The target is a carrier domain-containing protein from Nocardioidaceae, possibly a single domain of it.

Target sequence: MDPRRVRQVAELVELVTGTPAGDVRPEHRFVDDLRVDSLSMIEVLEGFERRLGVRVPDAVTRELVHVGDLVDFLAHQERRTPGA

Starting nanobody binder, numbered sequentially along the chain: QVQLVESGGGLVQAGDSLRLACAASGITDDFLYMGWFRQAPGKEREYIARIGGAGSQSYYADSVKGRYTISRDNAKNTAYLQMNSLKPEDTANYYCAAKDLKLLTGGPEEYDYWGQGTQVTVSS

Co-folded model of the target and the binder:
Amino acid sequence: MDPRRVRQVAELVELVTGTPAGDVRPEHRFVDDLRVDSLSMIEVLEGFERRLGVRVPDAVTRELVHVGDLVDFLAHQERRTPGA
Amino acid sequence: QVQLVESGGGLVQAGDSLRLACAASGITDDFLYMGWFRQAPGKEREYIARIGGAGSQSYYADSVKGRYTISRDNAKNTAYLQMNSLKPEDTANYYCAAKDLKLLTGGPEEYDYWGQGTQVTVSS
């Protein structure tokens, strides 16, 4: 798993929730472990879109339970649509 | 059109290991997740493990954590389940499943495609 991508997600979680980015791990669940509610999750993903230019569809959002799920999804998307 | 075919099941003794494979075929391999479930006679189907589309993130049910390992070979569109330290309680029909990025009609444990199953029997 790409540690740079994990750090990028962790920084957005910190901006939204105040949880220090160094305390965010791939196995953490957005809702249950990091207390990212529905509105906060929207903010995380919008911040991600602005900073990295990648949109996560709403339907996919329901499938991304752990921080690592989002990181894996982004790596998968880069292979499906390279050179954006 | 997408078909999932499990293989590798059989009869083994307690303490043995077994490796299951799930070969995916069809028009697309755009799976968000591939996963393994099992169902023992008279019981509900149990979620065991899943792996992400890039193969870099996996999750396990507590009942198998530490004993099972899921992996994925994207070049072959195949997911594997390595099962170690098998117990009689692991006896079940094991199903492979996949969640297609283009369909996404449910939640994290709802999958779009299912295999026919492969039987694992662990004798005491």

All structures and effects described here come from computational predictions assessed at the interface, not from measurements.

Problem: What does D30T/S56N do to the starting binder?

Solution: Predicted affinity is lower, and the variant cannot be placed reliably on the target. In the parent sequence, D30 in CDR1 forms a salt bridge with target R80, while S56 in CDR2 touches target M1 and hydrogen-bonds to target D72. Threonine lacks the charge and asparagine may fit less well, but either could be responsible. The parent sequence stays.

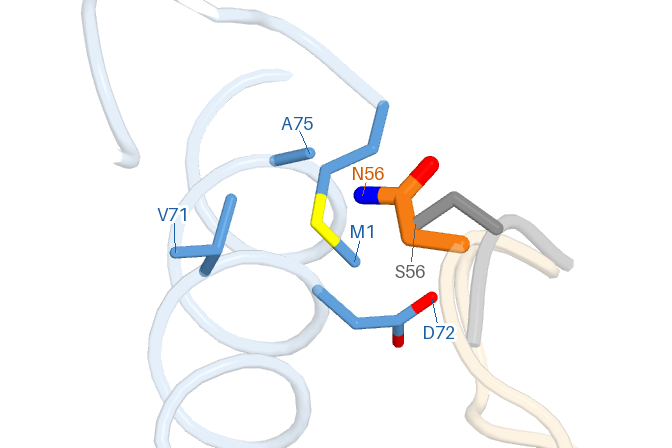
S56N is overlaid on the parent's pose near target M1, V71, D72 and A75, with the old side chain gray, the new one orange and target residues blue. Dashes in these pictures mark polar contacts in a single prediction; the discussion ignores those that don't recur across predictions.

Problem: How does the binder respond to Y33R/Q57F/L104I?

Solution: The modelled interaction gets much stronger. In CDR1, Y33 hydrogen-bonded to the backbone of target E63, whereas R33 forms a salt bridge with that acidic residue. In CDR2, Q57 lay against target M1, G68 and D72; F57 spreads across M1, P26, E27, H66, G68 and D69, keeping the backbone hydrogen bond to D72. I104 in CDR3 meets target A59, V60 and E63, as leucine did. Charge pairing and a broad aromatic face are plausible reasons, though no mutation is isolated. This design becomes the parent sequence.

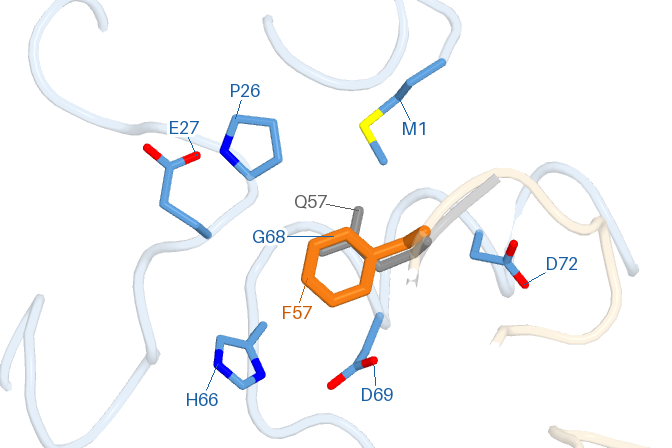
Q57F is shown with target M1, P26, E27, H66, G68, D69 and D72.

Problem: What follows from R33Q/F57N/Y59K?

Solution: Predicted affinity is far lower, with no dependable binding arrangement. Glutamine cannot reproduce the salt bridge from R33 to target E63. In CDR2, the mutations remove both the broadly packed F57 ring and the Y59 ring resting on target H66. Any of these losses could contribute, and none of the mutations is kept.

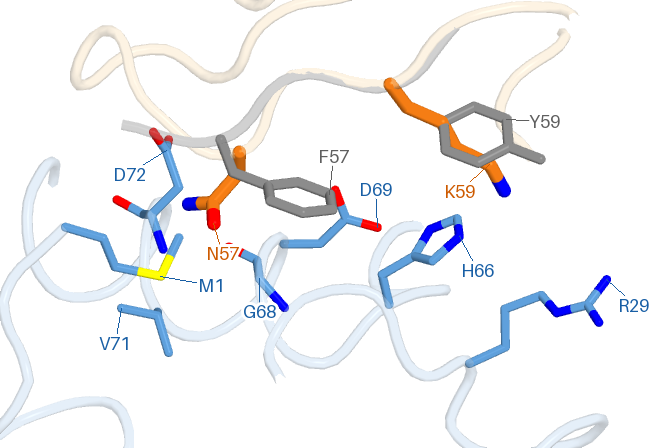
F57N/Y59K is overlaid on the parent's pose near target M1, R29, H66, D69 and D72.

Problem: How does G55E, in CDR2, affect the interaction?

Solution: The modelled interaction gets much weaker, and the binder's position becomes uncertain. The backbone of G55 hydrogen-bonds to D72 on a target helix. Glutamate would bring bulk and negative charge close to that aspartate, and the loop may also need glycine's backbone freedom. G55 stays.

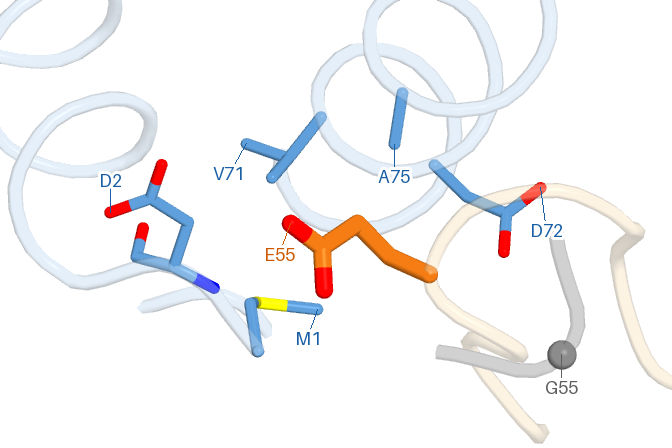
G55E is overlaid on the parent's pose beside target M1, D2, V71, D72 and A75.

Problem: What is the effect of G53F in the same loop?

Solution: Predicted affinity is lower. The G53 backbone hydrogen-bonds to target D72 and R79. F53 keeps the D72 bond and leans on target F73 and H76, but loses the R79 bond. Elsewhere, binder F31 and F57 lose their backbone bonds to target H76 and D72, respectively, and binder L32 leaves target F73. The ring seems to gain its contacts at its neighbors' expense, so G53 is retained.

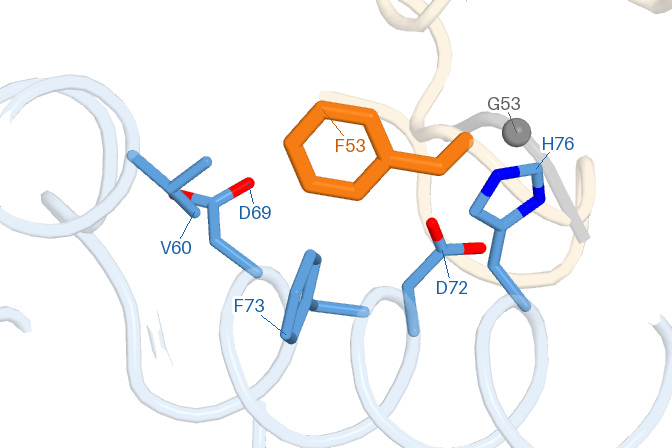
G53F is shown among target V60, D69, D72, F73 and H76.

Problem: How does a design with G55R/S56L/F57L compare with the parent sequence?

Solution: Its modelled interaction is far weaker, and no trustworthy complex emerges. All of these CDR2 positions hydrogen-bond to target D72 through the backbone. Arginine could in principle pair with that aspartate, but may not fit in place of glycine. L56 lacks the hydroxyl that also bonds to D72, and L57 offers less flat surface than phenylalanine. The effects cannot be separated, and the design is dropped.

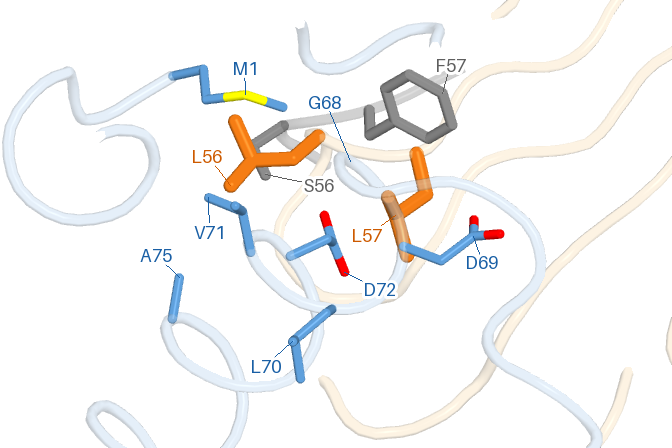
S56L/F57L is overlaid on the parent's pose near target M1, G68, D69, D72 and A75.

Problem: What happens with G55S?

Solution: Predicted affinity is much lower, and the binding geometry is unresolved. Serine is small and neutral, so charge repulsion alone cannot explain the results at position 55. More likely, holding this backbone against target D72 requires a shape or closeness that only glycine allows. The parent sequence is unchanged.

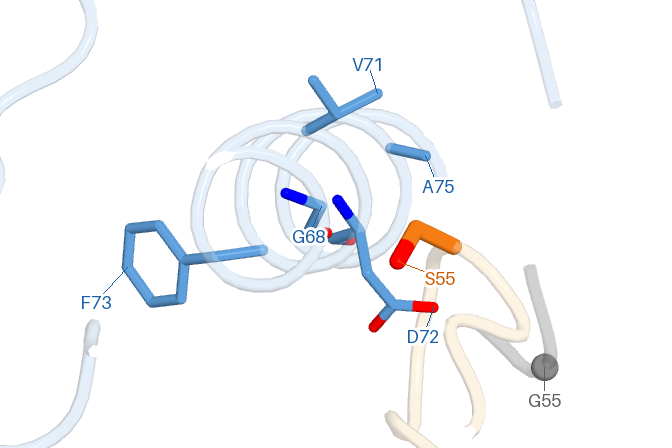
G55S is overlaid on the parent's pose beside target G68, V71, D72, F73 and A75.

Problem: What does L32P/A54S do?

Solution: It makes the modelled interaction much weaker, leaving the placement in doubt. L32 in CDR1 rests against target E63 and F73. A54 in CDR2 sits against target A75 and H76 while its backbone bonds to target D72. Proline may distort CDR1, or a hydroxyl may suit the methyl group's site poorly. Neither mutation is carried forward.

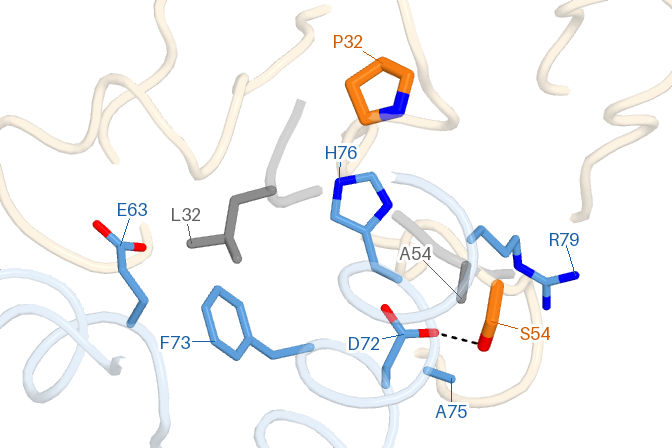
L32P/A54S is shown with target E63, D72, F73, A75, H76 and R79.

Problem: How does A54L fare?

Solution: Predicted affinity is far lower, without a credible bound structure. Leucine is nonpolar like alanine, which points to size as the difficulty. The space against target A75 and H76 may hold little more than a methyl group, and extra bulk could pull the binder backbone away from target D72. A54 remains.

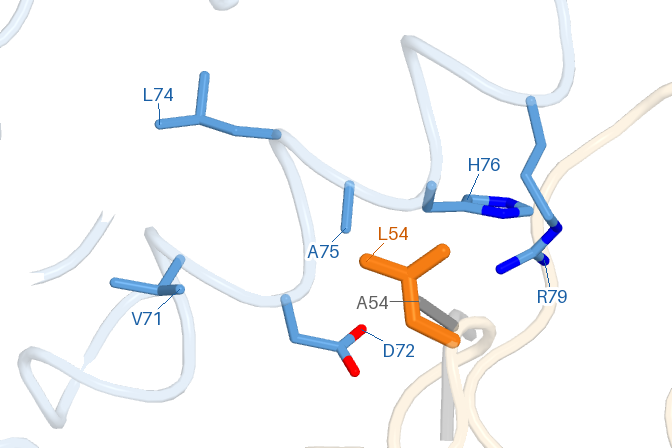
A54L is overlaid on the parent's pose near target V71, D72, A75, H76 and R79.

Problem: What comes of G52D in CDR2?

Solution: The modelled interaction gets far weaker, and the docking is unreliable. G52 only grazes target D72, so the loss of a direct contact explains little. Aspartate may repel D72 or distort the adjoining stretch of binder that hydrogen-bonds to it. The glycine is kept.

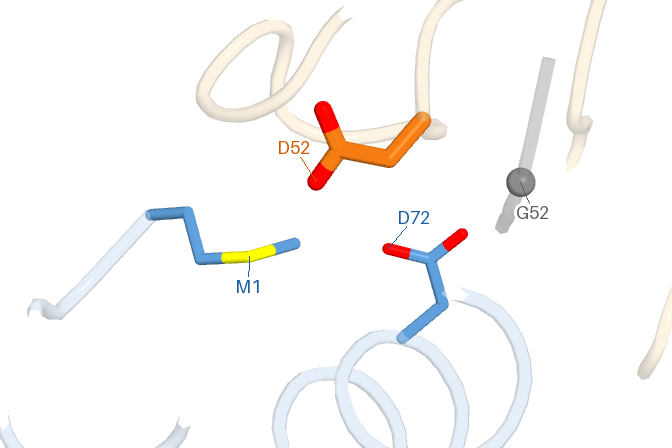
G52D is shown with target M1 and D72.

Problem: How does R33N/F57K/K99R change the prediction?

Solution: Predicted affinity is much lower, and the binder finds no convincing position. R33 and the CDR3 residue K99 both form salt bridges with target E63. Arginine preserves the charge at 99, but asparagine removes it at 33, and lysine replaces the F57 ring with a flexible, charged chain. Those last changes are plausible causes, though untested alone. The parent sequence stands.

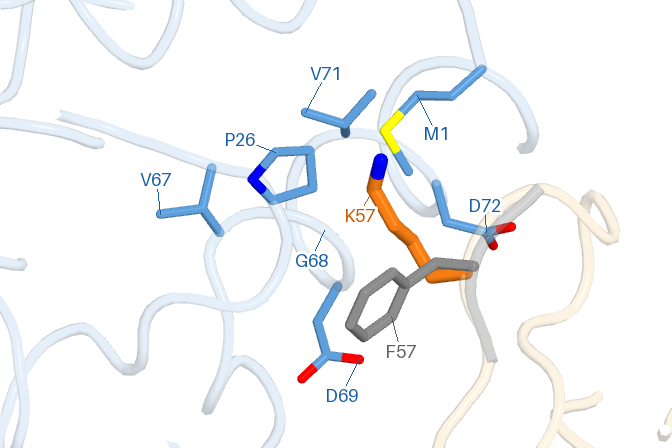
F57K is overlaid on the parent's pose near target M1, P26, G68, D69 and D72.

Problem: What is the result of L101M in CDR3?

Solution: Predicted affinity is higher. L101 only brushed target V60, F73, Q77 and R80, whereas M101 lies against target E63 and makes a backbone-to-backbone hydrogen bond with V60. CDR1 adjusts as well: binder F31 trades its backbone bond to target H76 for packing against F73 and H76, binder L32 leaves target E63 and F73, and binder R33 gains a salt bridge with target D69. The flexible, unbranched methionine may let both loops settle more favorably. This is the new parent sequence.

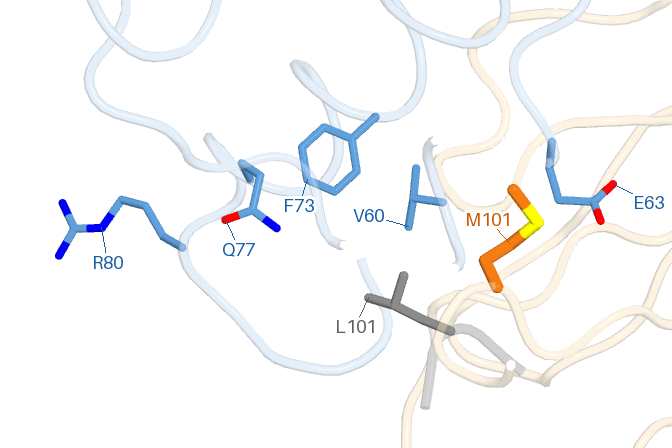
L101M is shown with target V60, E63, F73, Q77 and R80.

Problem: What does F31L/F57N do to this parent sequence?

Solution: The modelled interaction becomes far weaker, with no reliable fit. F31 covers target V60, F73 and H76, and F57 covers the patch around target P26, H66 and G68. Smaller, nonaromatic side chains probably leave these surfaces less well covered, although the share due to each is unknown. Both phenylalanines stay.

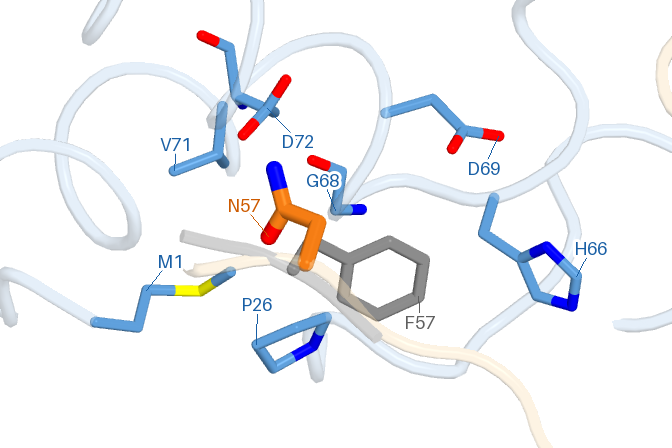
F57N is overlaid on the parent's pose near target M1, P26, H66, G68 and D69.

Problem: How does D30E/R33E in CDR1 turn out?

Solution: Predicted affinity is far lower, and the complex is poorly defined. D30 now only skims target H76, and glutamate keeps its charge. R33, however, forms salt bridges with target E63 and D69, so reversing its charge would turn attraction into repulsion. That is the likelier cause, though it is not isolated. The design is discarded.

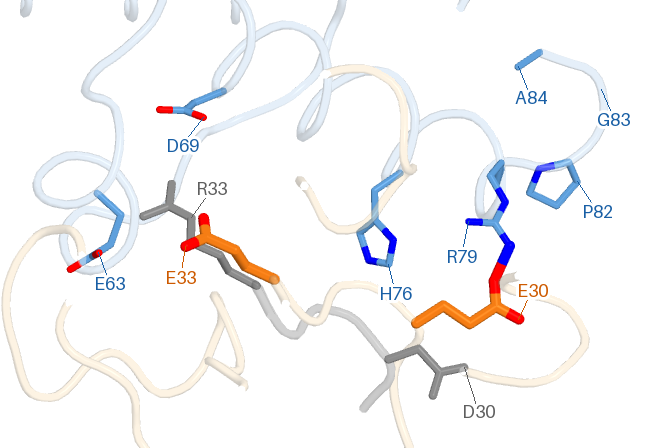
D30E/R33E is shown with target residues including E63, D69, H76 and R79.

Problem: What is the effect of G106S/G107P in CDR3?

Solution: The modelled interaction gets stronger. Neither glycine had a lasting contact with the target, and the replacements only lightly touch target R62 and, for P107, E63. The gains lie elsewhere: binder P108 settles against target R62, the binder E109 backbone hydrogen-bonds to target E63, and binder F31 reaches target D72. Replacing flexible glycines may steady the loop in a useful shape. Both mutations join the parent sequence.

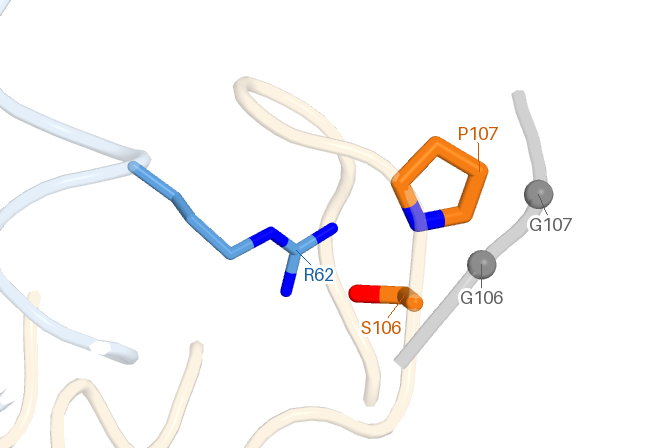
G106S/G107P is shown beside target R62, with the old binder overlaid on the new pose.

Problem: How does the binder fare with F31T/K99R?

Solution: Predicted affinity is much lower. F31 packed against target V60, D72, F73 and H76, whereas T31 offers only a backbone hydrogen bond to H76. R99 keeps the salt bridge with target E63 but loses lysine's close packing there. Binder M101 and I104 also lose packing, and new contacts from binder D29 and L32 evidently do not compensate. The missing ring probably matters, but K99R may contribute too. Neither is kept.

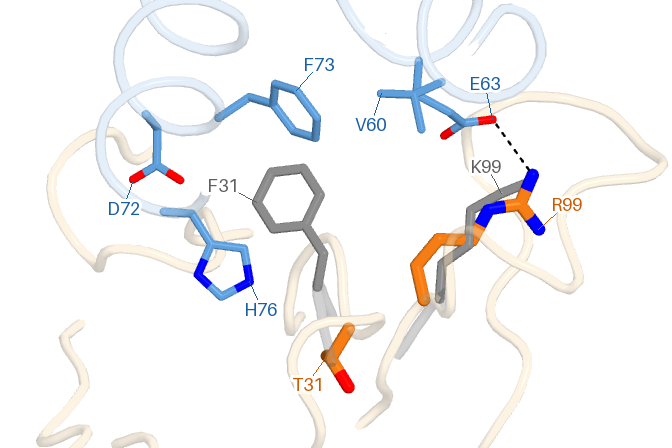
F31T/K99R is shown with target V60, E63, D72, F73 and H76.

Problem: What does G55P do?

Solution: The modelled interaction is much weaker, and the bound arrangement is uncertain. Proline has no backbone NH to donate to target D72, and its ring restricts the loop. Together with the other replacements here, this suggests that position 55 needs glycine itself. The parent sequence is retained.

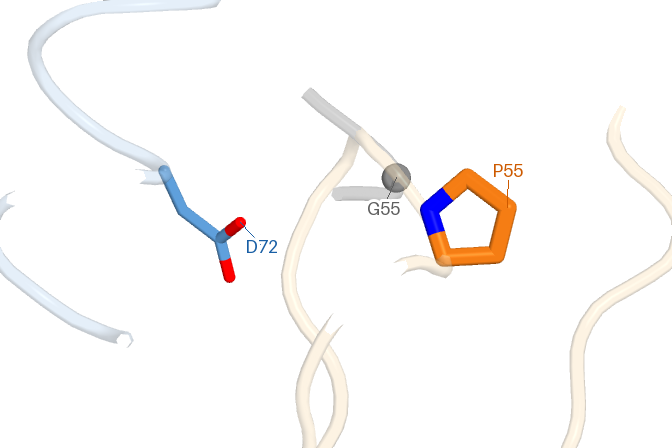
G55P is shown with target D72.

The best design overall carries Y33R/Q57F/L101M/L104I/G106S/G107P. Its predicted affinity is far higher than that of the starting binder, and its interface is modelled with confidence.

Final sequence: QVQLVESGGGLVQAGDSLRLACAASGITDDFLRMGWFRQAPGKEREYIARIGGAGSFSYYADSVKGRYTISRDNAKNTAYLQMNSLKPEDTANYYCAAKDMKLITSPPEEYDYWGQGTQVTVSS

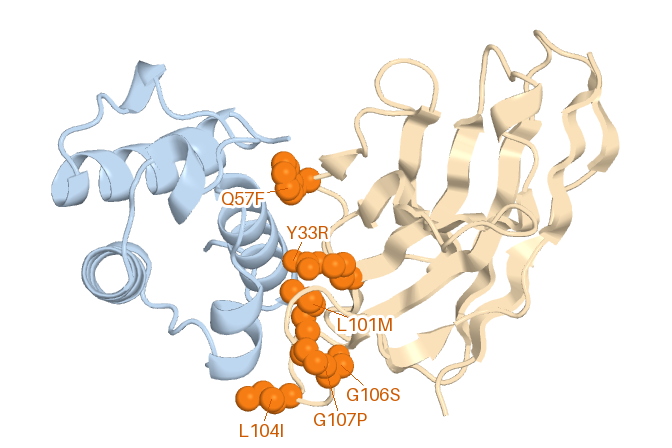
The final complex shows the target in pale blue and the binder in pale orange, with side chains that differ from the start as orange spheres.

For this target, the predictions favor a compact CDR2 whose backbone, from G53 through S56, hydrogen-bonds to target D72, helped by the S56 hydroxyl. They favor glycine at binder positions 52, 53 and 55 and alanine at 54. They also favor positive side chains facing the target's acidic residues: binder R33 pairs with E63 and D69, R50 with D69, and K99 with E63.

Aromatic rings supply the broad packing, with binder F31 against target V60, F73 and H76, and binder F57 across the patch containing target M1, P26 and H66, although their replacements were always accompanied by other mutations. In CDR3, the predictions favor flexible, nonpolar M101 against target E63, and the S106/P107 pair beside target R62. They argue against added bulk at binder positions 53 to 55, acidic side chains near target E63, D69 or D72, and giving up either phenylalanine.